Our target is an Arf-GAP domain-containing protein from Filibacter tadaridae, possibly just one domain of it: MVPISIEAFVNKHCKNNPGENPNQLRKNLKQVVKDKKNGETCHNCGQEIWAIGSAVAYQGCFSCLTGEADSSGDYEISEVCWS

Our starting binder is an antibody Fv: VH: EVQLQQSGPELVKPGASVKMSCKASGYTFAYYIMHWVKQKPGQGLEWIGYINLLFDRTKYNEKFKGKATLTSDKSSSTAYMELSSLTSEDSAVYYCARNRSLDYWGQGTLVTVSA VL: DIVMTQSPATLSVTPGDRVSLSCRASQSVGNYLHWYRQKSHESPRLLIKYASKSASGIPSRFSGSGSGSDFTLSINSVEPEDVGVYYCQNSYNSPYTFGSGTKLEIK

In silico complex, binder last:
Amino acid sequence: MVPISIEAFVNKHCKNNPGENPNQLRKNLKQVVKDKKNGETCHNCGQEIWAIGSAVAYQGCFSCLTGEADSSGDYEISEVCWS
Amino acid sequence: EVQLQQSGPELVKPGASVKMSCKASGYTFAYYIMHWVKQKPGQGLEWIGYINLLFDRTKYNEKFKGKATLTSDKSSSTAYMELSSLTSEDSAVYYCARNRSLDYWGQGTLVTVSA
Amino acid sequence: DIVMTQSPATLSVTPGDRVSLSCRASQSVGNYLHWYRQKSHESPRLLIKYASKSASGIPSRFSGSGSGSDFTLSINSVEPEDVGVYYCQNSYNSPYTFGSGTKLEIK
Repeated sequence: MVPISIEAFVNKHCKNNPGENPNQLRKNLKQVVKDKKNGETCHNCGQEIWAIGSAVAYQGCFSCLTGEADSSGDYEISEVCWS
Repeated sequence: EVQLQQSGPELVKPGASVKMSCKASGYTFAYYIMHWVKQKPGQGLEWIGYINLLFDRTKYNEKFKGKATLTSDKSSSTAYMELSSLTSEDSAVYYCARNRSLDYWGQGTLVTVSA
Repeated sequence: DIVMTQSPATLSVTPGDRVSLSCRASQSVGNYLHWYRQKSHESPRLLIKYASKSASGIPSRFSGSGSGSDFTLSINSVEPEDVGVYYCQNSYNSPYTFGSGTKLEIK
């Protein structure tokens, strides 16, 4: 996964999704980053959460939220991008 | 309670198109991937494709590109599949199923293509 | 595409038997492998998710094992209600491919 800051992601996402509330997305991202640091897991399968996808949906892993296991080239919030 | 209710059986002629529906209830429709699966009478399961409502992405089995079109209406929590240029090979039961592990399935829609 | 090969094609058993159904992937799918049972005239039902995790409401006699490319569904004491066709499915990446199925029958 490619690391991205919360603010950079909010700007990128809202540019591509004009109806989205950037303040709410920022708040959700901060909460999910905290939850991931605390070791919370995907509600569907118990794997490591994907903070970006979880902030816009349910607390989920990359594969449950996207349908694909390959995460190369996809973003994760830098504070919780383990590599 | 999660439920997927599919539209009723279709009897159609070769060359026509059919559009079937899968209405979801008991969960947040937009959060989960919806798959479509084909089963010819007495045969196995064949994955057609999915629609990812979070990211507005569709993926198709290459065999079904040009045959199947997957769409949705988030306001009615309904997924749709349209089959075009029907032949006898398209006679099957078609299922919708949700999530990565296909944890809930619709009851199936029977399509019969007959001259 | 990842080809899923199931064996045997048909398995005839007596109630109480311990049985194992095999599923092999043409390339590694990690643990992204699921098992379904389809009874006559019914939709398939999820039994085991992610190779070894029991789905909600599934009897404990069903268990799954394996990872990568070789997977097994085990039924430690077959009951008459277990008659049906069992499918494995890869969910690693699209396309999500199914095996050809194993038909379980009672003698």

Numbering is sequential along each chain. Antibody residues are marked heavy or light, and unmarked residues belong to the target.

The site mixes helices and loops. The heavy chain meets a largely nonpolar patch around Trp50, Ala57, Tyr58 and Leu65, the light chain reaches Cys45 and Gln47, and both touch the stretch from Ser63 to Glu68. Every structure, and every verdict on binding, is computed rather than measured.

## Step 1: heavy 31

We begin with heavy p.Tyr31His, and predicted affinity improves. In CDR-H1, the tyrosine rests on Ala57 and Tyr58. Histidine keeps the Ala57 contact and hydrogen-bonds to the Val56 backbone, so a smaller polar ring may suit this edge. The variant becomes the parent sequence, the best so far, on which we build.

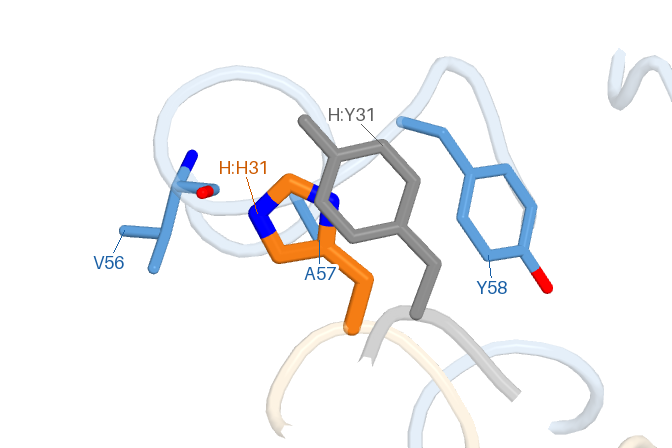
Heavy p.Tyr31His beside Val56, Ala57 and Tyr58, with the old side chain gray, the new one orange and target residues blue. Only one of the repeated predictions is pictured each time, with dashes for its possible hydrogen bonds; some don't hold up in repeat predictions, and the text doesn't count them.

## Step 2: three aromatic positions

With heavy p.Phe55Pro + light p.Tyr32Val + light p.Tyr50Arg, the modelled hold is far weaker. The original rings lie against Trp50, Asn44 and Cys45. The variant cannot be placed reliably, so we have no new contacts to interpret, and we keep the parent sequence.

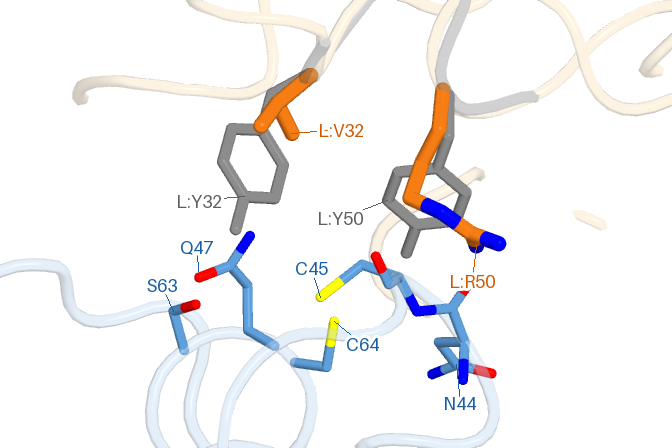
Light p.Tyr50Arg + light p.Tyr32Val, overlaid on the earlier pose near Asn44, Cys45 and Ser63.

## Step 3: heavy 54 and 101

Heavy p.Leu54Ser + heavy p.Ser101Pro takes predicted binding up. Leucine covers Ala57 and Leu65, whereas serine only grazes Val56 and Ala57. Neighbouring heavy Phe55 gains Gly53 and Val56, although heavy His31 loses its hydrogen bond. Neither residue at heavy 101 makes lasting contact, but proline may stiffen CDR-H3. We cannot divide the credit, and both replacements carry forward.

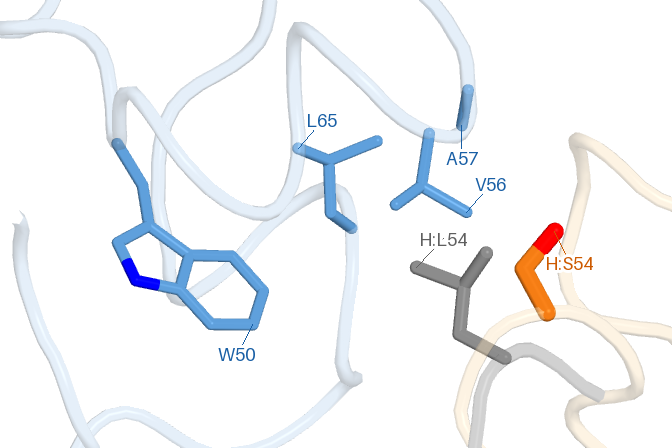
Heavy p.Leu54Ser beside Val56, Ala57 and Leu65.

## Step 4: heavy 52, 54 and 100

Next comes heavy p.Asn52Gln + heavy p.Ser54Phe + heavy p.Arg100Asn, and computed affinity rises. Glutamine keeps the bond to the Thr66 backbone, drops the one to Leu65 and leans on Thr66. Phenylalanine covers Val56, Ala57 and Leu65, a natural match for nonpolar surface. Asparagine preserves arginine's hydrogen bonds to Asn44 and Ser63 with a shorter, neutral side chain.

Elsewhere, heavy Lys59 pairs with Glu68, heavy Asn99 bonds to Tyr58, and light Lys49 bonds to Asn44. The gain belongs to the trio, and we adopt all three.

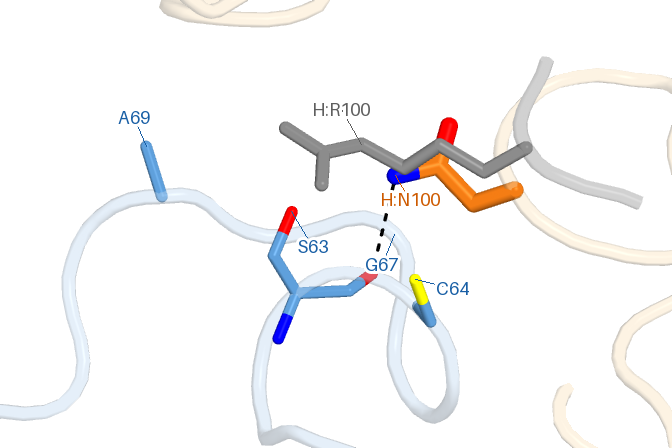
Heavy p.Arg100Asn beside Ser63, Cys64 and Gly67.

## Step 5: heavy 57 and 58, light 93

In the heavy p.Arg57Lys + heavy p.Thr58Ile + light p.Asn93Ser variant, the predicted hold is stronger. Arginine's salt bridge to Asp74 disappears, and none of the new residues consistently touches the target. The contacts don't explain this gain, but it gives us our new parent sequence.

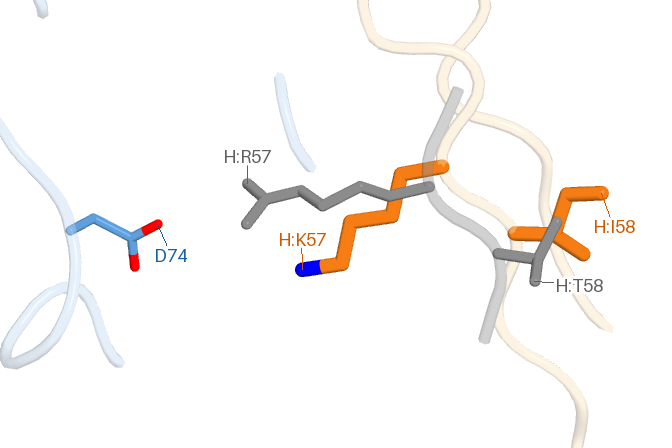
Heavy p.Arg57Lys + heavy p.Thr58Ile, shown with Asp74.

## Step 6: light 32, 53 and 91

Light p.Tyr32Arg + light p.Lys53Thr + light p.Ser91Thr brings modelled binding down. Arginine still touches Ala69 but swaps the ring's packing on Ser63 for a hydrogen bond, while heavy Asn100 and light Tyr50 lose theirs to that serine. It may be competing with them. Light 53 also loses its bond to the Cys45 backbone, and light 91 remains peripheral. We discard these replacements.

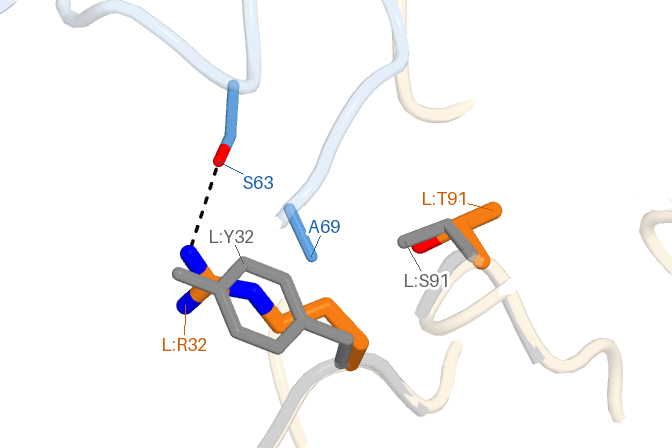
Light p.Tyr32Arg + light p.Ser91Thr near Ser63 and Ala69.

## Step 7: heavy 52

Now take heavy p.Gln52Lys: predicted affinity falls sharply. Lysine forms salt bridges with Glu68 and Asp74, but gives up glutamine's bond to the Thr66 backbone, and heavy Phe55 leaves His13. This position apparently suits a neutral amide, and the new charge pairs don't compensate. Glutamine stays.

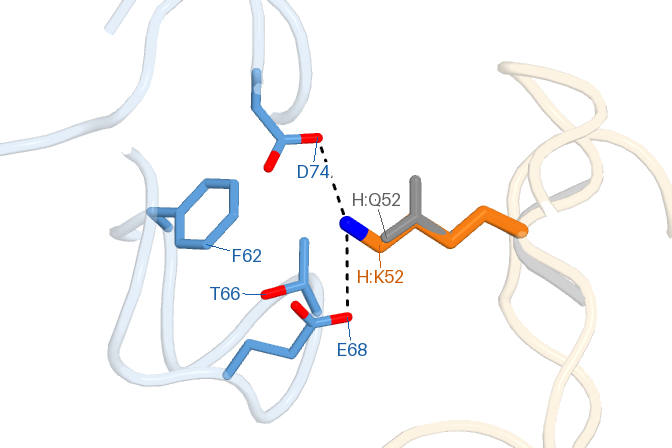
Heavy p.Gln52Lys near Thr66, Glu68 and Asp74, with the old binder overlaid on the new pose.

## Step 8: heavy 50 and light 32

With heavy p.Tyr50Pro + light p.Tyr32Trp, the computed hold is much weaker. Proline loses tyrosine's packing and hydrogen bond with Glu68, and may distort the local backbone. Tryptophan still covers Ser63 and Ala69, but heavy Asn100 and light Tyr50 lose contacts nearby, perhaps through crowding. Either could be responsible, and neither is kept.

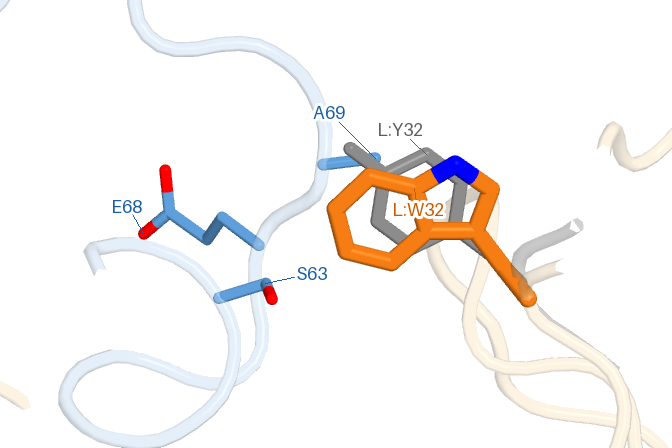
Light p.Tyr32Trp beside Ser63, Glu68 and Ala69.

## Step 9: heavy 101

Heavy p.Pro101Glu sends predicted binding far below the parent sequence. Both residues merely brush Asn44, so look at the neighbours: heavy Asn99 loses its bond to Tyr58, and heavy Asn100 loses bonds to Asn44 and Ser63. Proline probably holds this loop in shape, though the added charge may also matter. We retain proline.

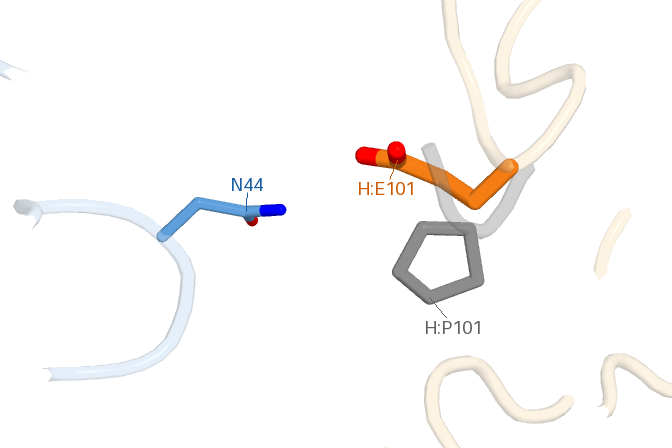
Heavy p.Pro101Glu beside Asn44.

## Step 10: heavy 55 and 59, light 31

We turn to heavy p.Phe55Lys + heavy p.Lys59Thr + light p.Asn31Asp, and modelled affinity worsens. Heavy 55 trades packing on His13, Trp50 and Val56 for a salt bridge to Asp74. Threonine loses the salt bridge to Glu68, which also parts from heavy Tyr50 and light Tyr96. Light 31 loses only a glancing contact with Gln47. The new charge pair seems poor compensation, so the parent sequence stands.

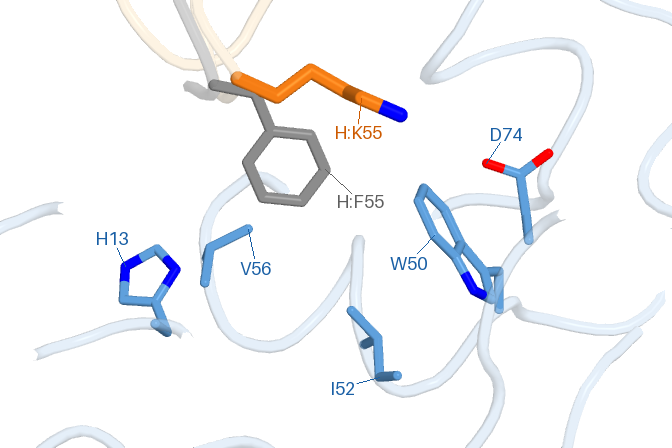
Heavy p.Phe55Lys with His13, Trp50, Val56 and Asp74.

## Step 11: heavy 31, 54 and 99

In the heavy p.His31Phe + heavy p.Phe54Leu + heavy p.Asn99Gly variant, the expected hold is weaker. Heavy 31 still touches Ala57, but leucine misses Leu65, and glycine has no side chain to bond with or rest on Tyr58. Both losses plausibly contribute, and we set the variant aside.

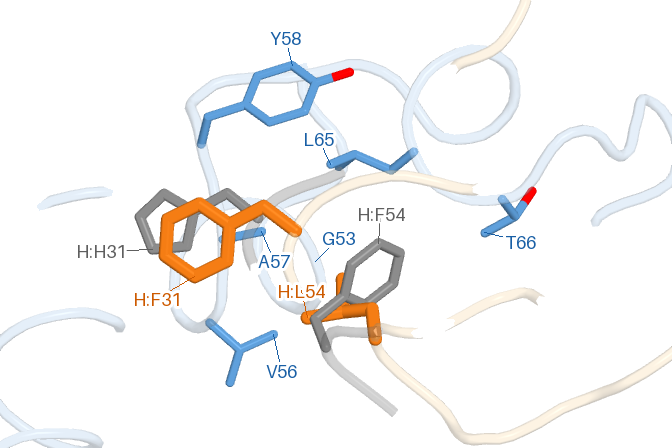
Heavy p.Phe54Leu + heavy p.His31Phe near Val56, Ala57 and Leu65.

## Step 12: heavy 55

Heavy p.Phe55Tyr lowers predicted binding. The ring keeps Trp50 but loses His13 and Val56. The only difference is a hydroxyl, which finds no hydrogen-bond partner on the target and probably fits this nonpolar patch poorly. Phenylalanine stays.

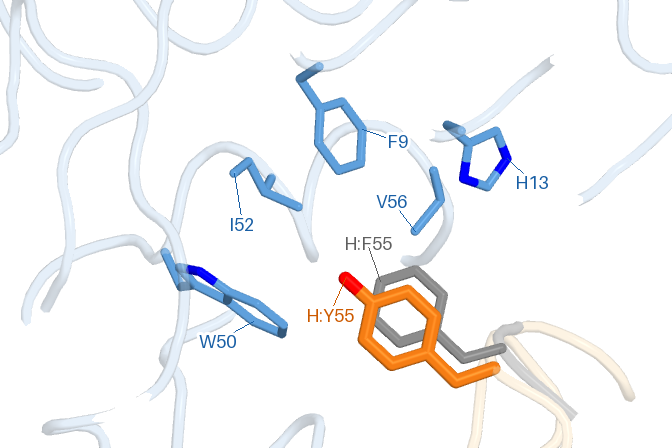
Heavy p.Phe55Tyr beside His13, Trp50 and Val56.

## Step 13: heavy 31, light 32 and 50

Consider heavy p.His31Tyr + light p.Tyr32Thr + light p.Tyr50Arg: computed affinity drops steeply. Heavy 31 adds contacts with Val56 and Tyr58, but threonine lets go of Ser63 and Ala69. Arginine keeps Cys45 and a bond to Ser63, yet loses Cys64 entirely. Flat rings likely fit here better, although the first step also argues against tyrosine at heavy 31. Nothing carries forward.

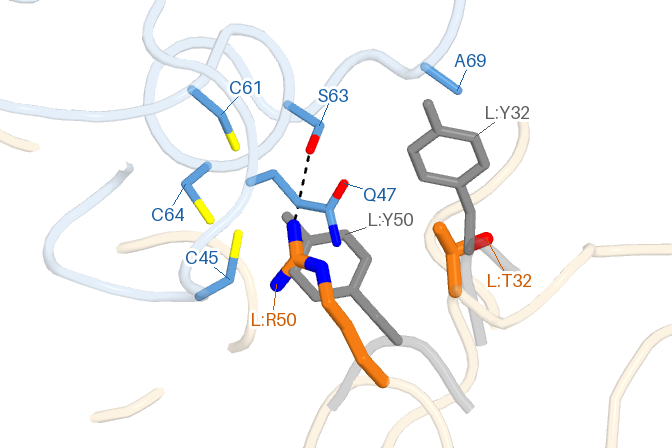
Light p.Tyr50Arg + light p.Tyr32Thr near Cys45, Ser63, Cys64 and Ala69.

## Step 14: heavy 31 and 99, light 50

With heavy p.His31Ile + heavy p.Asn99Asp + light p.Tyr50Phe, the modelled hold is far weaker. Isoleucine keeps Ala57, and aspartate still bonds to Tyr58 but no longer packs there. Phenylalanine rests on Cys45 and Cys64 without tyrosine's hydrogen bonds to Ser63 and the Cys64 backbone. That suggests this hydroxyl is useful, though it isn't tested alone. We keep the parent sequence.

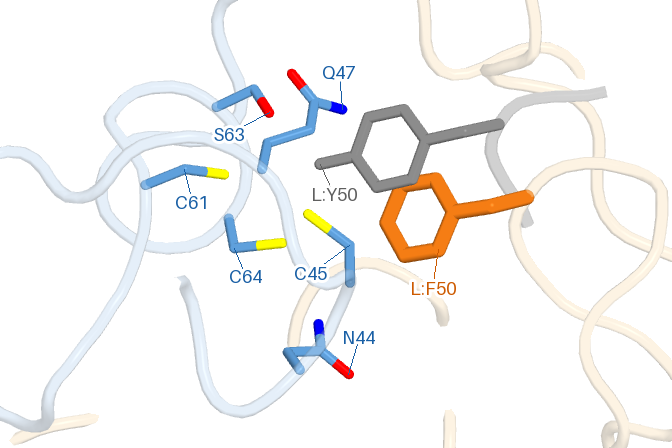
Light p.Tyr50Phe beside Cys45, Ser63 and Cys64.

## Step 15: heavy 32 and 55, light 49

Heavy p.Tyr32Asn + heavy p.Phe55Leu + light p.Lys49Gly cuts predicted binding severely. Asparagine hardly reaches Tyr58, leucine leaves His13, Trp50 and Val56, and glycine loses the framework lysine's bonds to Asn44. Heavy Phe54 picks up Trp50, apparently too little to offset three weakened anchors. We pass on these replacements.

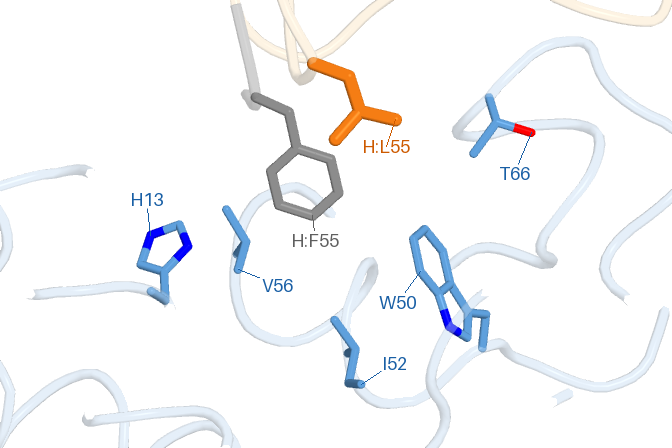
Heavy p.Phe55Leu with His13, Trp50, Val56 and Thr66.

## Step 16: heavy 59 and light 50

For heavy p.Lys59Arg + light p.Tyr50Thr, expected affinity is much worse. Arginine preserves the Glu68 salt bridge, though not the packing. Threonine loses all of tyrosine's contacts with Cys45, Ser63 and Cys64, making it the likelier cause, and heavy Asn100 again loses a bond to Ser63. The parent sequence is unchanged.

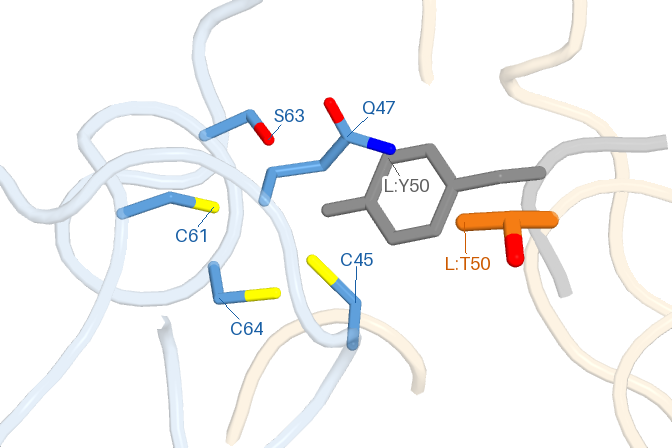
Light p.Tyr50Thr beside Cys45, Ser63 and Cys64.

## What this target wants

The best design comes from step 5, and is predicted to bind far better than the start: VH: EVQLQQSGPELVKPGASVKMSCKASGYTFAHYIMHWVKQKPGQGLEWIGYIQLFFDKIKYNEKFKGKATLTSDKSSSTAYMELSSLTSEDSAVYYCARNNPLDYWGQGTLVTVSA VL: DIVMTQSPATLSVTPGDRVSLSCRASQSVGNYLHWYRQKSHESPRLLIKYASKSASGIPSRFSGSGSGSDFTLSINSVEPEDVGVYYCQNSYSSPYTFGSGTKLEIK

It carries heavy His31, Gln52, Phe54, Lys57, Ile58, Asn100 and Pro101, plus light Ser93, and its modelled interface is confident.

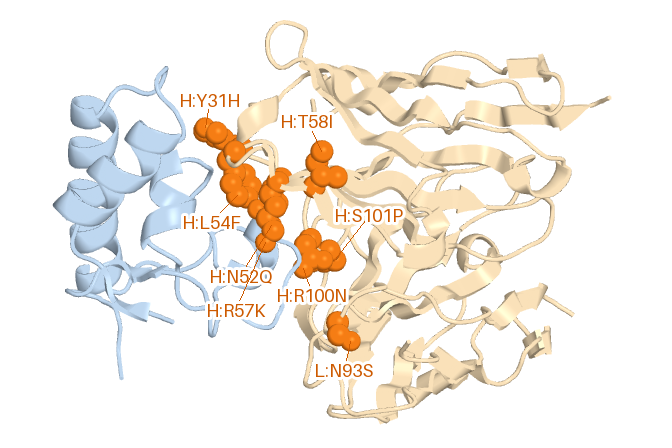
The final complex, with the target pale blue, the binder pale orange and changed side chains as orange spheres.

Against the patch of Trp50, Val56, Ala57 and Leu65, the predictions favor nonpolar rings, phenylalanine at heavy 54 and 55, with histidine at heavy 31 alongside. Around Cys45, Ser63, Cys64 and Ala69, they favor tyrosines at light 32 and 50, although those were only replaced in combinations.

They also favor neutral amides at heavy 52, 99 and 100 for hydrogen bonds to Thr66, Tyr58 and Ser63, with proline at heavy 101. The best model holds Glu68 with heavy Tyr50, heavy Lys59 and light Tyr96, and uses light lysines 49 and 53 to bond with Asn44 and Cys45.

What they disfavor is lysine at heavy 52, glutamate at heavy 101, a hydroxyl on heavy Phe55, and giving up these rings or backbone hydrogen bonds for new charges. Above all, watch the neighbours: the bond from heavy Asn100 to the Ser63 side chain vanishes in many variants predicted to bind worse, even though that asparagine is untouched.